# Tuning a helical minibinder against General stress protein 69

Target, the bacterial General stress protein 69 (possibly a single domain of it): MKFRAFGKTQWQISAVSMGCWNIGGQWGEVAEDVAIDTIHAAFDMGVNLFDTADSYGMGRSESLVGKALKDRRDKVHIATKVGNWGRKLNAPLSFASVYHVVNCCHASLHRLQTDYIDFYQCHIPSPDNTEIFLEAFDMLEKEGKIRAWGISTNDVAAVRAFNRDGRCSGCQINYSILNRTPEKDILPYCQQNNIGVLLRGPIGQGLLAGKFTAETRFDDSVREAWNDGKAREKFLKNLAKVEQLRFLEKPGRALVQAALQFTLAHPAVTCPIPGMKNPDQARSNAAAADGELTAEELARIDQAFPPGTAV

Starting binder, 71 residues: SDDDEKKEIIKKLKKIIKDLDNIVFKIVIISHKLKKSGRYKLSDILNWISIKLIDIILMLLGILDEVDDDD

Predicted starting complex, target first:
């Protein structure tokens, strides 16, 4: 496992880390013992950052992360988030109060079975009131309940607002071969300001695993929209574009591993945080950190998927 | 119709969740005032109650997602 500095914190973070939204049940049901075994398999591969959120599986993801990592808490970084369920209700429910954000953190600490969170994130991409989160995060940091904070967003203006005093430690960004728009503004901004970058969606909701076909149908809440209508047409177009990436498959390198290595080629990136649903996937994803794409391979990706664009 | 009944259920669930969130907000304000006045044990109890209410809100959000899963 290779390690990278997480911006201003200088934490040495595994170059591939674990996104824990899958174990919350949003991508299909994952049994508790499988979720714990998956987290342990990632840890055994040298993964030391685990990203979750209070909204994932109604708190289930945080509870499973806490249970799996309790006996090794000092050897890992736990990142989690606050605010997303206010967004789901199309209202800034109670996130108009510093004390509500602080109390959500206390609830996350309880589910995680720990006294501190390493990296705490605003889970509203463009919050109406940045001050509420900044004040709450300052209080939590002073009390030793969080060690660093930031925002999950693709909006560079939101990152600037969080970093107005140079204190935003990190940003979580959607970035992949299929979505290179962050290269225009938010990735350069984070690099220039020494902001750590975690990547969500690095395998395009599974498309970059290269295992779907024109006959594939989905039964999970995230991808079932791809079964019908205009979303199905877009899925089929993207599937055809992913076929242009087959040159990246080689003995010892799956397409999904090459997709992760693509994201690691950008100098702003600390690590992708791909989802992992079982121990084999955890081992395969973590192993991607041991390789890199060549300049020729990156140039061929640029031809099919131009920089700064999305599919 | 079933579709109208689904929309009414979603509306009622959203209102219940918003009302619970307002209760959490009020409890958190009282907890903070107690802490400022040196009543640490009472503040801790209210904070614990708020944590339990947030877990209930998350459960209700999960139910809302199940009812609203075709949107």
């Amino acid at each position: 496992m290779k390690f990278r500095a997480f911006g201003k914190t200088q934490w040495q973070i595994s170059a591939v880390s674990m996104g824990c939204w899958n174990i919350g049940g949003q991508w299909g049901e994952v049994a508790e013992d499988v979720a714990i075994d998956t987290i342990h398999a990632a840890f055994d591969m040298g993964v030391n950052l685990f990203d979750t959120a209070d909204s994932y599986g109604m708190g289930r993801s945080e509870s499973l992360v806490g249970k799996a990592l309790k006996d090794r808490r000092d050897k890992v970084h736990i990142a989690t988030k606050v605010g997303n369920w206010g967004r789901k209700l199309n209202a800034p429910l109670s996130f108009a109060s510093v004390y509500h954000v602080v109390n959500c953190c206390h609830a996350s600490l309880h589910r995680l079975q720990t006294d501190y969170i390493d990296f705490y994130q605003c889970h509203i991409p463009s919050p109406d009131n940045t001050e509420i989160f900044l004040e709450a995060f300052d209080m939590l940091e002073k009390e030793g309940k969080i060690r660093a904070w930031g925002i999950s967003t693709n909006d560079v203006a939101a990152v600037r607002a969080f970093n107005r005093d140079g204190r935003c430690s990190g940003c979580q960004i959607n970035y992949s071969i299929l979505n290179r728009t962050p290269e225009k503004d938010i990735l350069p901004y984070c690099q220039q300001n020494n902001i750590g970058v975690l990547l969500r969606g690095p395998i395009g909701q599974g498309l970059l695993a290269g295992k779907f076909t024109a006959e594939t149908r989905f039964d999970d809440s995230v991808r079932e929209a791809w079964n019908d209508g205009k979303a199905r047409e877009k899925f089929l177009k993207n599937l055809a574009k992913v076929e242009q990436l087959r040159f990246l498959e080689k003995p010892g390198r799956a397409l999904v591993q090459a997709a992760l290595q693509f994201t690691l080629a950008h100098p702003a990136v600390t690590c992708p945080i791909p989802g992992m649903k079982n121990p084999d996937q955890a081992r395969s994803n973590a192993a991607a950190a041991d390789g890199e794409l060549t300049a020729e391979e990156l140039a061929r990706i640029d031809q099919a998927f131009p920089p700064g664009t999305a599919v | 119709s079933d579709d109208d009944e689904k929309k009414e259920i979603i509306k009622k669930l959203k209102k219940i969740i918003k009302d619970l969130d307002n209760i959490v907000f009020k409890i958190v304000i009282i907890s903070h005032k107690l802490k400022k006045s040196g009543r640490y044990k009472l503040s801790d109890i209210l904070n614990w109650i708020s944590i339990k209410l947030i877990d209930i809100i998350l459960m209700l959000l999960g139910i809302l997602d199940e009812v609203d899963d075709d949107d």

The site combined a helical stretch of the target, running from Y99 to R111, with loops carrying M58, W85, L89, L93, S94 and S97. The binder's first helix lay along L89, L93, S94, S97 and Y99. Its second helix set hydrophobic side chains against M58, W85 and the surface from N103 to H110, with binder D55 forming a salt bridge to target R111.

All structures and rankings here were computed, and none was checked by experiment. Each trial was made on, and compared with, the best design so far, called the template.

## 1. H32V

H32V ranked about level with the starting design, which remained the template. In the binder's first helix, H32 had both packed against target Y99 and hydrogen-bonded to it. Valine kept the packing but has no polar group to make the bond, so that bond appeared to be dispensable.

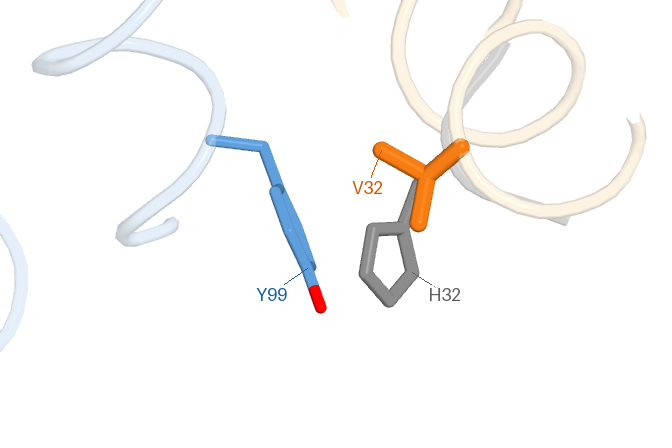
Binder change H32V beside target Y99, with the old side chain in gray, the new one in orange and target residues in blue. The close-ups each come from a single predicted structure, whose polar contacts are dashed; the description keeps to bonds found in a majority of the models.

## 2. K14Y/I23L

With K14Y/I23L the ranking hardly moved, and neither change was kept. Binder K14 had rested against target L89. The tyrosine touched both L89 and L93 and hydrogen-bonded to the backbone of A91, while position 23 had no lasting target contact with either side chain. Elsewhere, binder D21 stopped packing against target S94, which may have offset the new contacts.

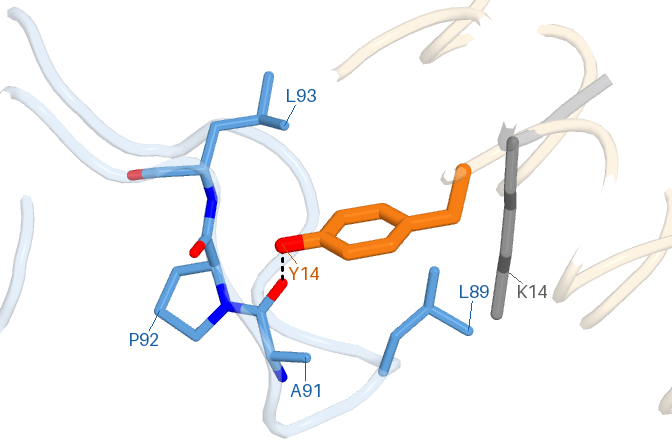
K14Y with target L89, A91, P92 and L93.

## 3. V28A/D65R

V28A/D65R ranked higher and became the template. Shortening binder V28 preserved its contact with target Y99 but gave up N103. On the second helix, D65 had formed a salt bridge with target K88, whereas the arginine hydrogen-bonded to S221. Binder L58 also lost contact with target D54, and binder K35 came near the like charge of target K145.

These contacts do not obviously add up to a gain. Alanine may have let the first helix sit more comfortably, or the long arginine may have found a better partner, but the two were never tested separately.

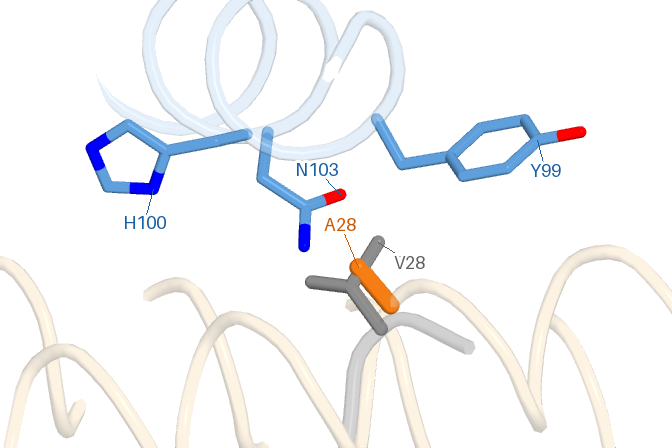
V28A with target Y99, H100 and N103.

## 4. K35E/L61A/D69E

K35E/L61A/D69E ranked far lower and was dropped. No reliable binding mode was predicted, so only the old contacts offer clues. Binder K35 had been paired with target E143, and a glutamate there would turn attraction into repulsion. Binder L61 had covered part of target W85, which alanine may be too short to reach. D69, in a binder loop, had no regular partner. Either of the first two changes could plausibly have done the damage.

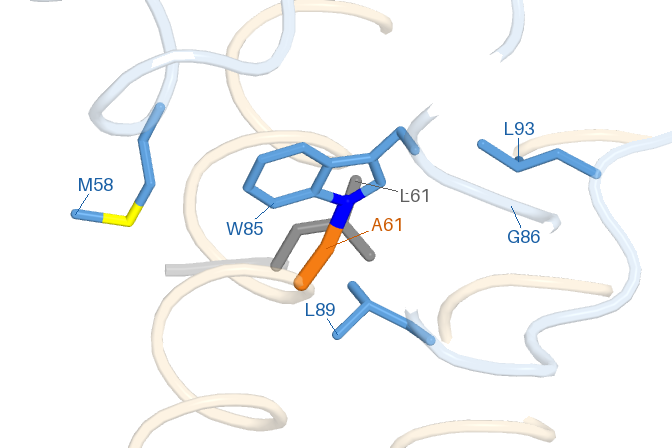
L61A with target M58, W85, G86, L89 and L93.

## 5. K18Q/L61F

The pair K18Q/L61F ranked lower, leaving the template as it was. Binder K18 had only grazed target P92, and glutamine made no lasting contact. Phenylalanine at 61 still packed against target W85, but binder K35 lost its salt bridge to E143 and moved away from K145. One possible reading is that the bulkier ring shifted the binder enough to break a distant charge pair, although K18Q may have contributed.

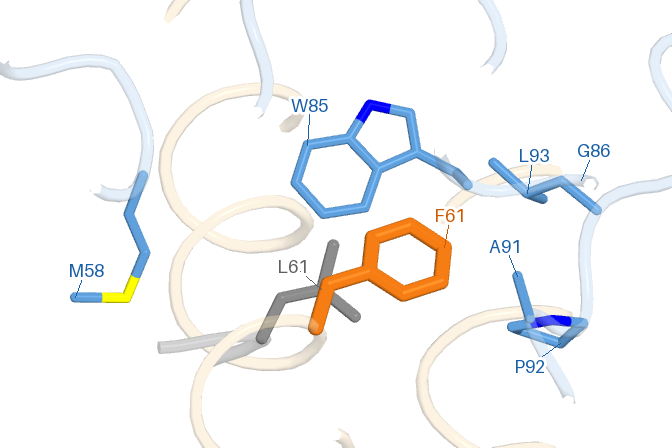
L61F with target M58, W85, G86, A91, P92 and L93.

## 6. K18Y/F25K/I51Q

K18Y/F25K/I51Q came out lower in the ranking and was discarded. Tyrosine at binder position 18 merely brushed target L93, and lysine at 25 lay against S97 as the phenylalanine had. The clearest loss was on the second helix, where I51 had spanned target H106, A107 and H110, and glutamine no longer reached H110. A polar amide probably suits that patch of rings and a methyl group less well than isoleucine, though its effect was not isolated.

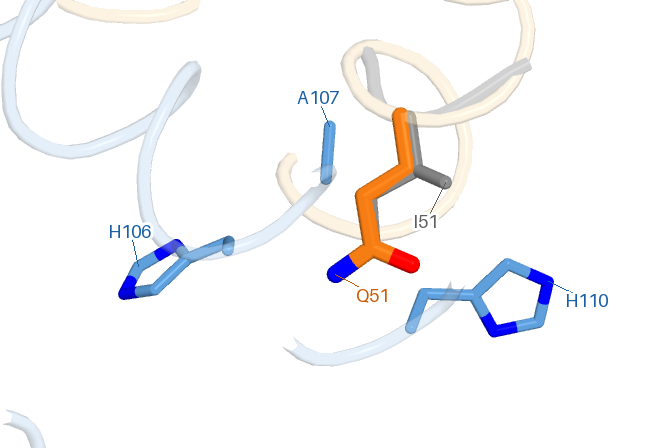
I51Q with target H106, A107 and H110.

## 7. D21N/I57V/M59L

A higher ranking followed D21N/I57V/M59L, and all three changes were carried forward. Binder D21 had hydrogen-bonded to target H100 and to both the side chain and backbone of S94. In this model, asparagine kept the H100 bond and the packing on L93, but not the bonds to S94. Valine at 57 stayed against target W85. Leucine at 59 packed on target M58, where the methionine had found no stable partner, while binder I29 lost touch with target Y99.

The added hydrophobic contact could explain the gain. So could removing a charge beside L93, since a partly buried carboxylate is costly to strip of water.

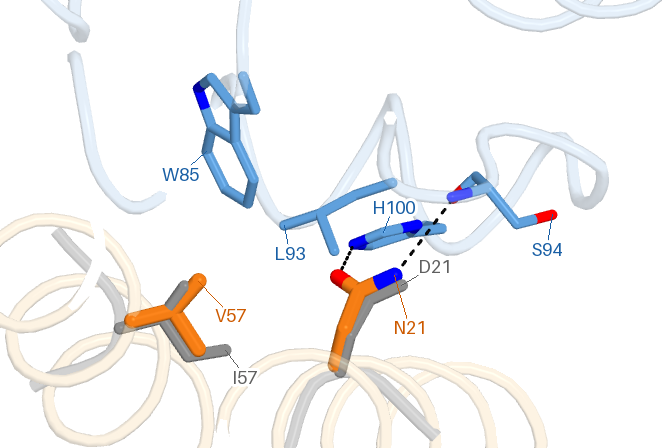
D21N and I57V with target W85, L93, S94 and H100.

## 8. G62F/L64I

G62F/L64I fell far below the template and was not kept. The binder could no longer be placed with confidence. Its G62 had sat just at the edge of target M58, where there may have been no room for a phenyl ring. Its L64 had packed on target L89, and isoleucine, which branches closer to the backbone, may have fitted differently. Crowding at 62 seems the likelier cause, but that is an inference.

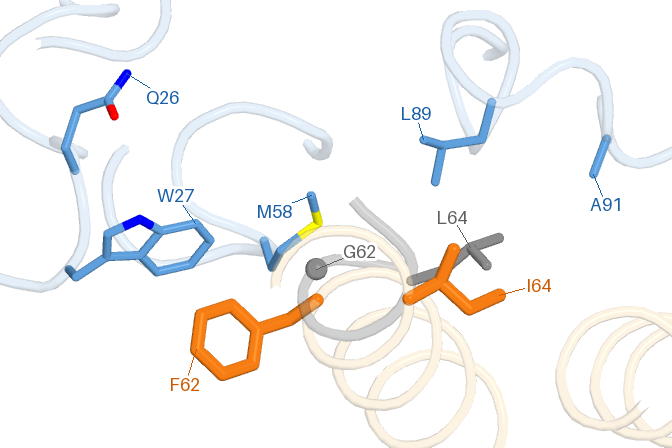
G62F and L64I with target Q26, W27, M58, L89 and A91.

## 9. I54Y/L58H/E66D

I54Y/L58H/E66D ranked far lower and was set aside, with no dependable complex to inspect. Binder I54 had nestled among target W85, N103, C104 and A107, and binder L58 had covered M58 and W85. Tyrosine would bring bulk into that enclosed spot, and histidine would put polar atoms against a greasy surface. Binder E66 had only skimmed target W27, so disruption of the hydrophobic center is the more plausible explanation.

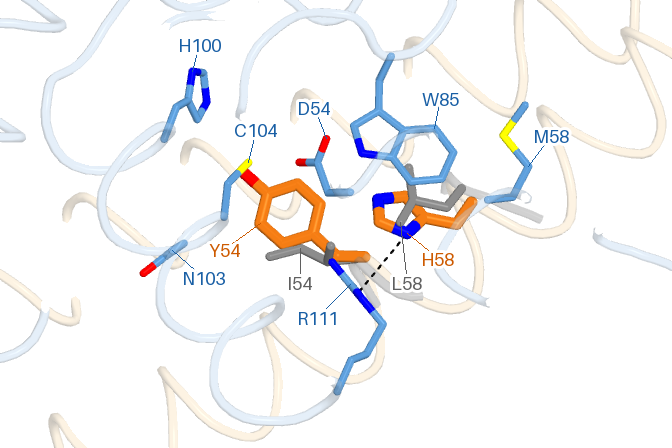
L58H and I54Y with target D54, M58, W85, H100, N103, C104 and R111.

## 10. K35Y/N47S

The template held against K35Y/N47S, which ranked lower. Tyrosine at binder position 35 gave up the salt bridge to target E143 and found no consistent contact in return. At binder position 47, serine touched target N103 and H106 as faintly as asparagine had.

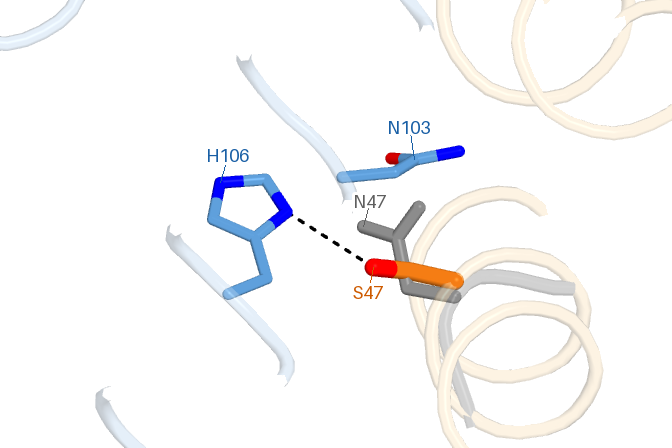
N47S with target N103 and H106.

## 11. K35Y

On its own, K35Y ranked lower and was rejected, showing that N47S was not needed for a drop. The salt bridge to target E143 disappeared again, and a new contact between binder L61 and target L89 did not make up for it. The lysine's attraction to E143 apparently outweighed its closeness to target K145. This also fits the decline in the trial containing K35E.

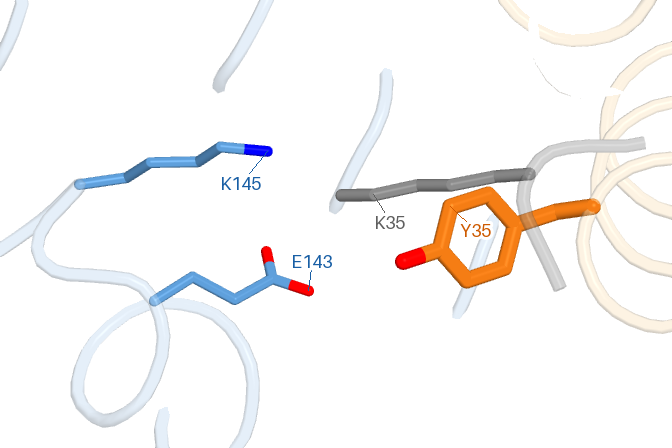
K35Y with target E143 and K145.

## 12. F25G

F25G ranked far higher and took over as the template. Binder F25 had packed against target S97. Glycine made only a glancing contact with H100, and binder I29, a helical turn along, now packed on S97.

Glycine usually destabilizes a helix, so the benefit probably came from clearing space. The ring may have been propping the first helix away from the target. The lysine tried here earlier, in a lower-ranking combination, was also large and would not have freed that space.

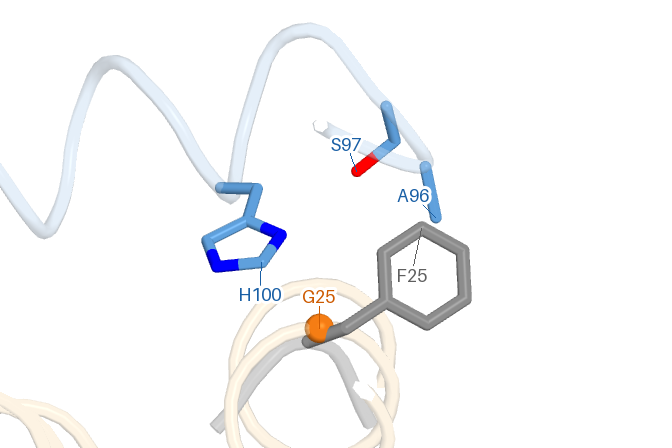
F25G with target A96, S97 and H100.

## 13. D69N

D69N left the ranking essentially unchanged and was not adopted. In the binder's terminal loop, aspartate had brushed target E224, and asparagine brushed both S221 and E224. Removing a negative charge near a glutamate might have been expected to help, but the contact was probably too loose to matter.

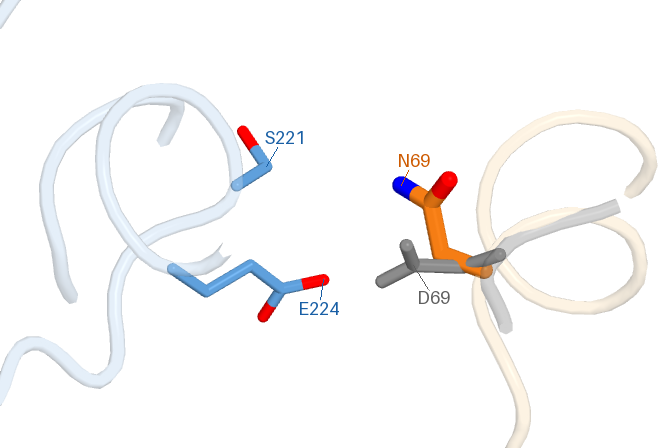
D69N with target S221 and E224.

## 14. I17V

For I17V the result was roughly a tie, so the template stayed. Valine at binder position 17 still packed on target L93, suggesting that isoleucine's extra carbon added little. Binder E66 lost its hydrogen bond to target W27 without an evident penalty.

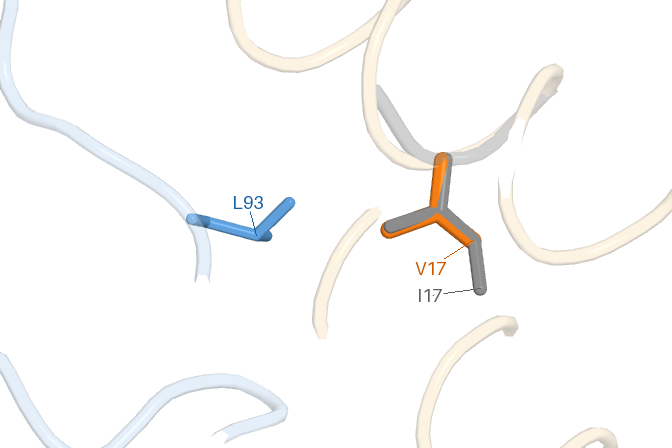
I17V with target L93.

## What this target wants from a binder

The best design was the one from trial 12, carrying D21N/F25G/V28A/I57V/M59L/D65R. It ranked far higher than the start, and its interface was predicted with confidence.

Final binder: SDDDEKKEIIKKLKKIIKDLNNIVGKIAIISHKLKKSGRYKLSDILNWISIKLIDIVLLLLGILREVDDDD

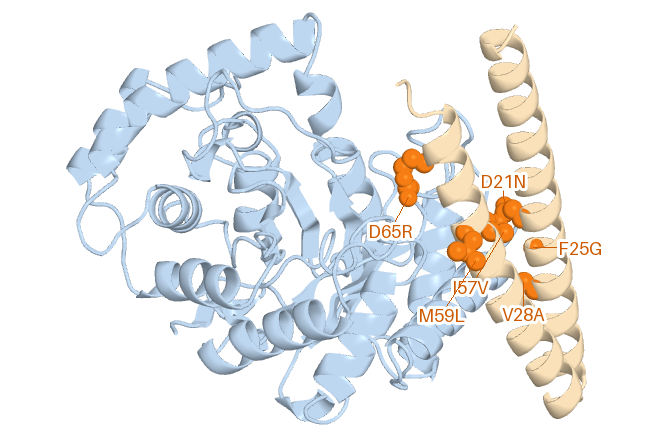
The final complex, with the target in pale blue, the binder in pale orange and side chains that differ from the start as orange spheres.

The predictions favored an aliphatic face on the binder's second helix. I54, V57, L58 and L61 gathered around target W85, with L59 on M58, L64 on L89 and I51 across H106, A107 and H110. Combinations that made 51 or 58 polar, enlarged 54 or 62, or resized 61 all ranked lower, though none of those changes was tested alone.

On the first helix, the models favored leaving room, most clearly with glycine at 25 near target S97 and H100. Alanine at 28 against Y99 and asparagine at 21 bonding to H100 each arrived in a higher-ranking combination. Positions 17 and 32 tolerated valine.

Among the charges, binder K35 opposite target E143 had the best support, while binder D55 paired with target R111 in both the first and final designs but was never varied. The predictions therefore favor keeping those pairs and the aliphatic center, and avoiding bulk at binder position 25 and probably at 62.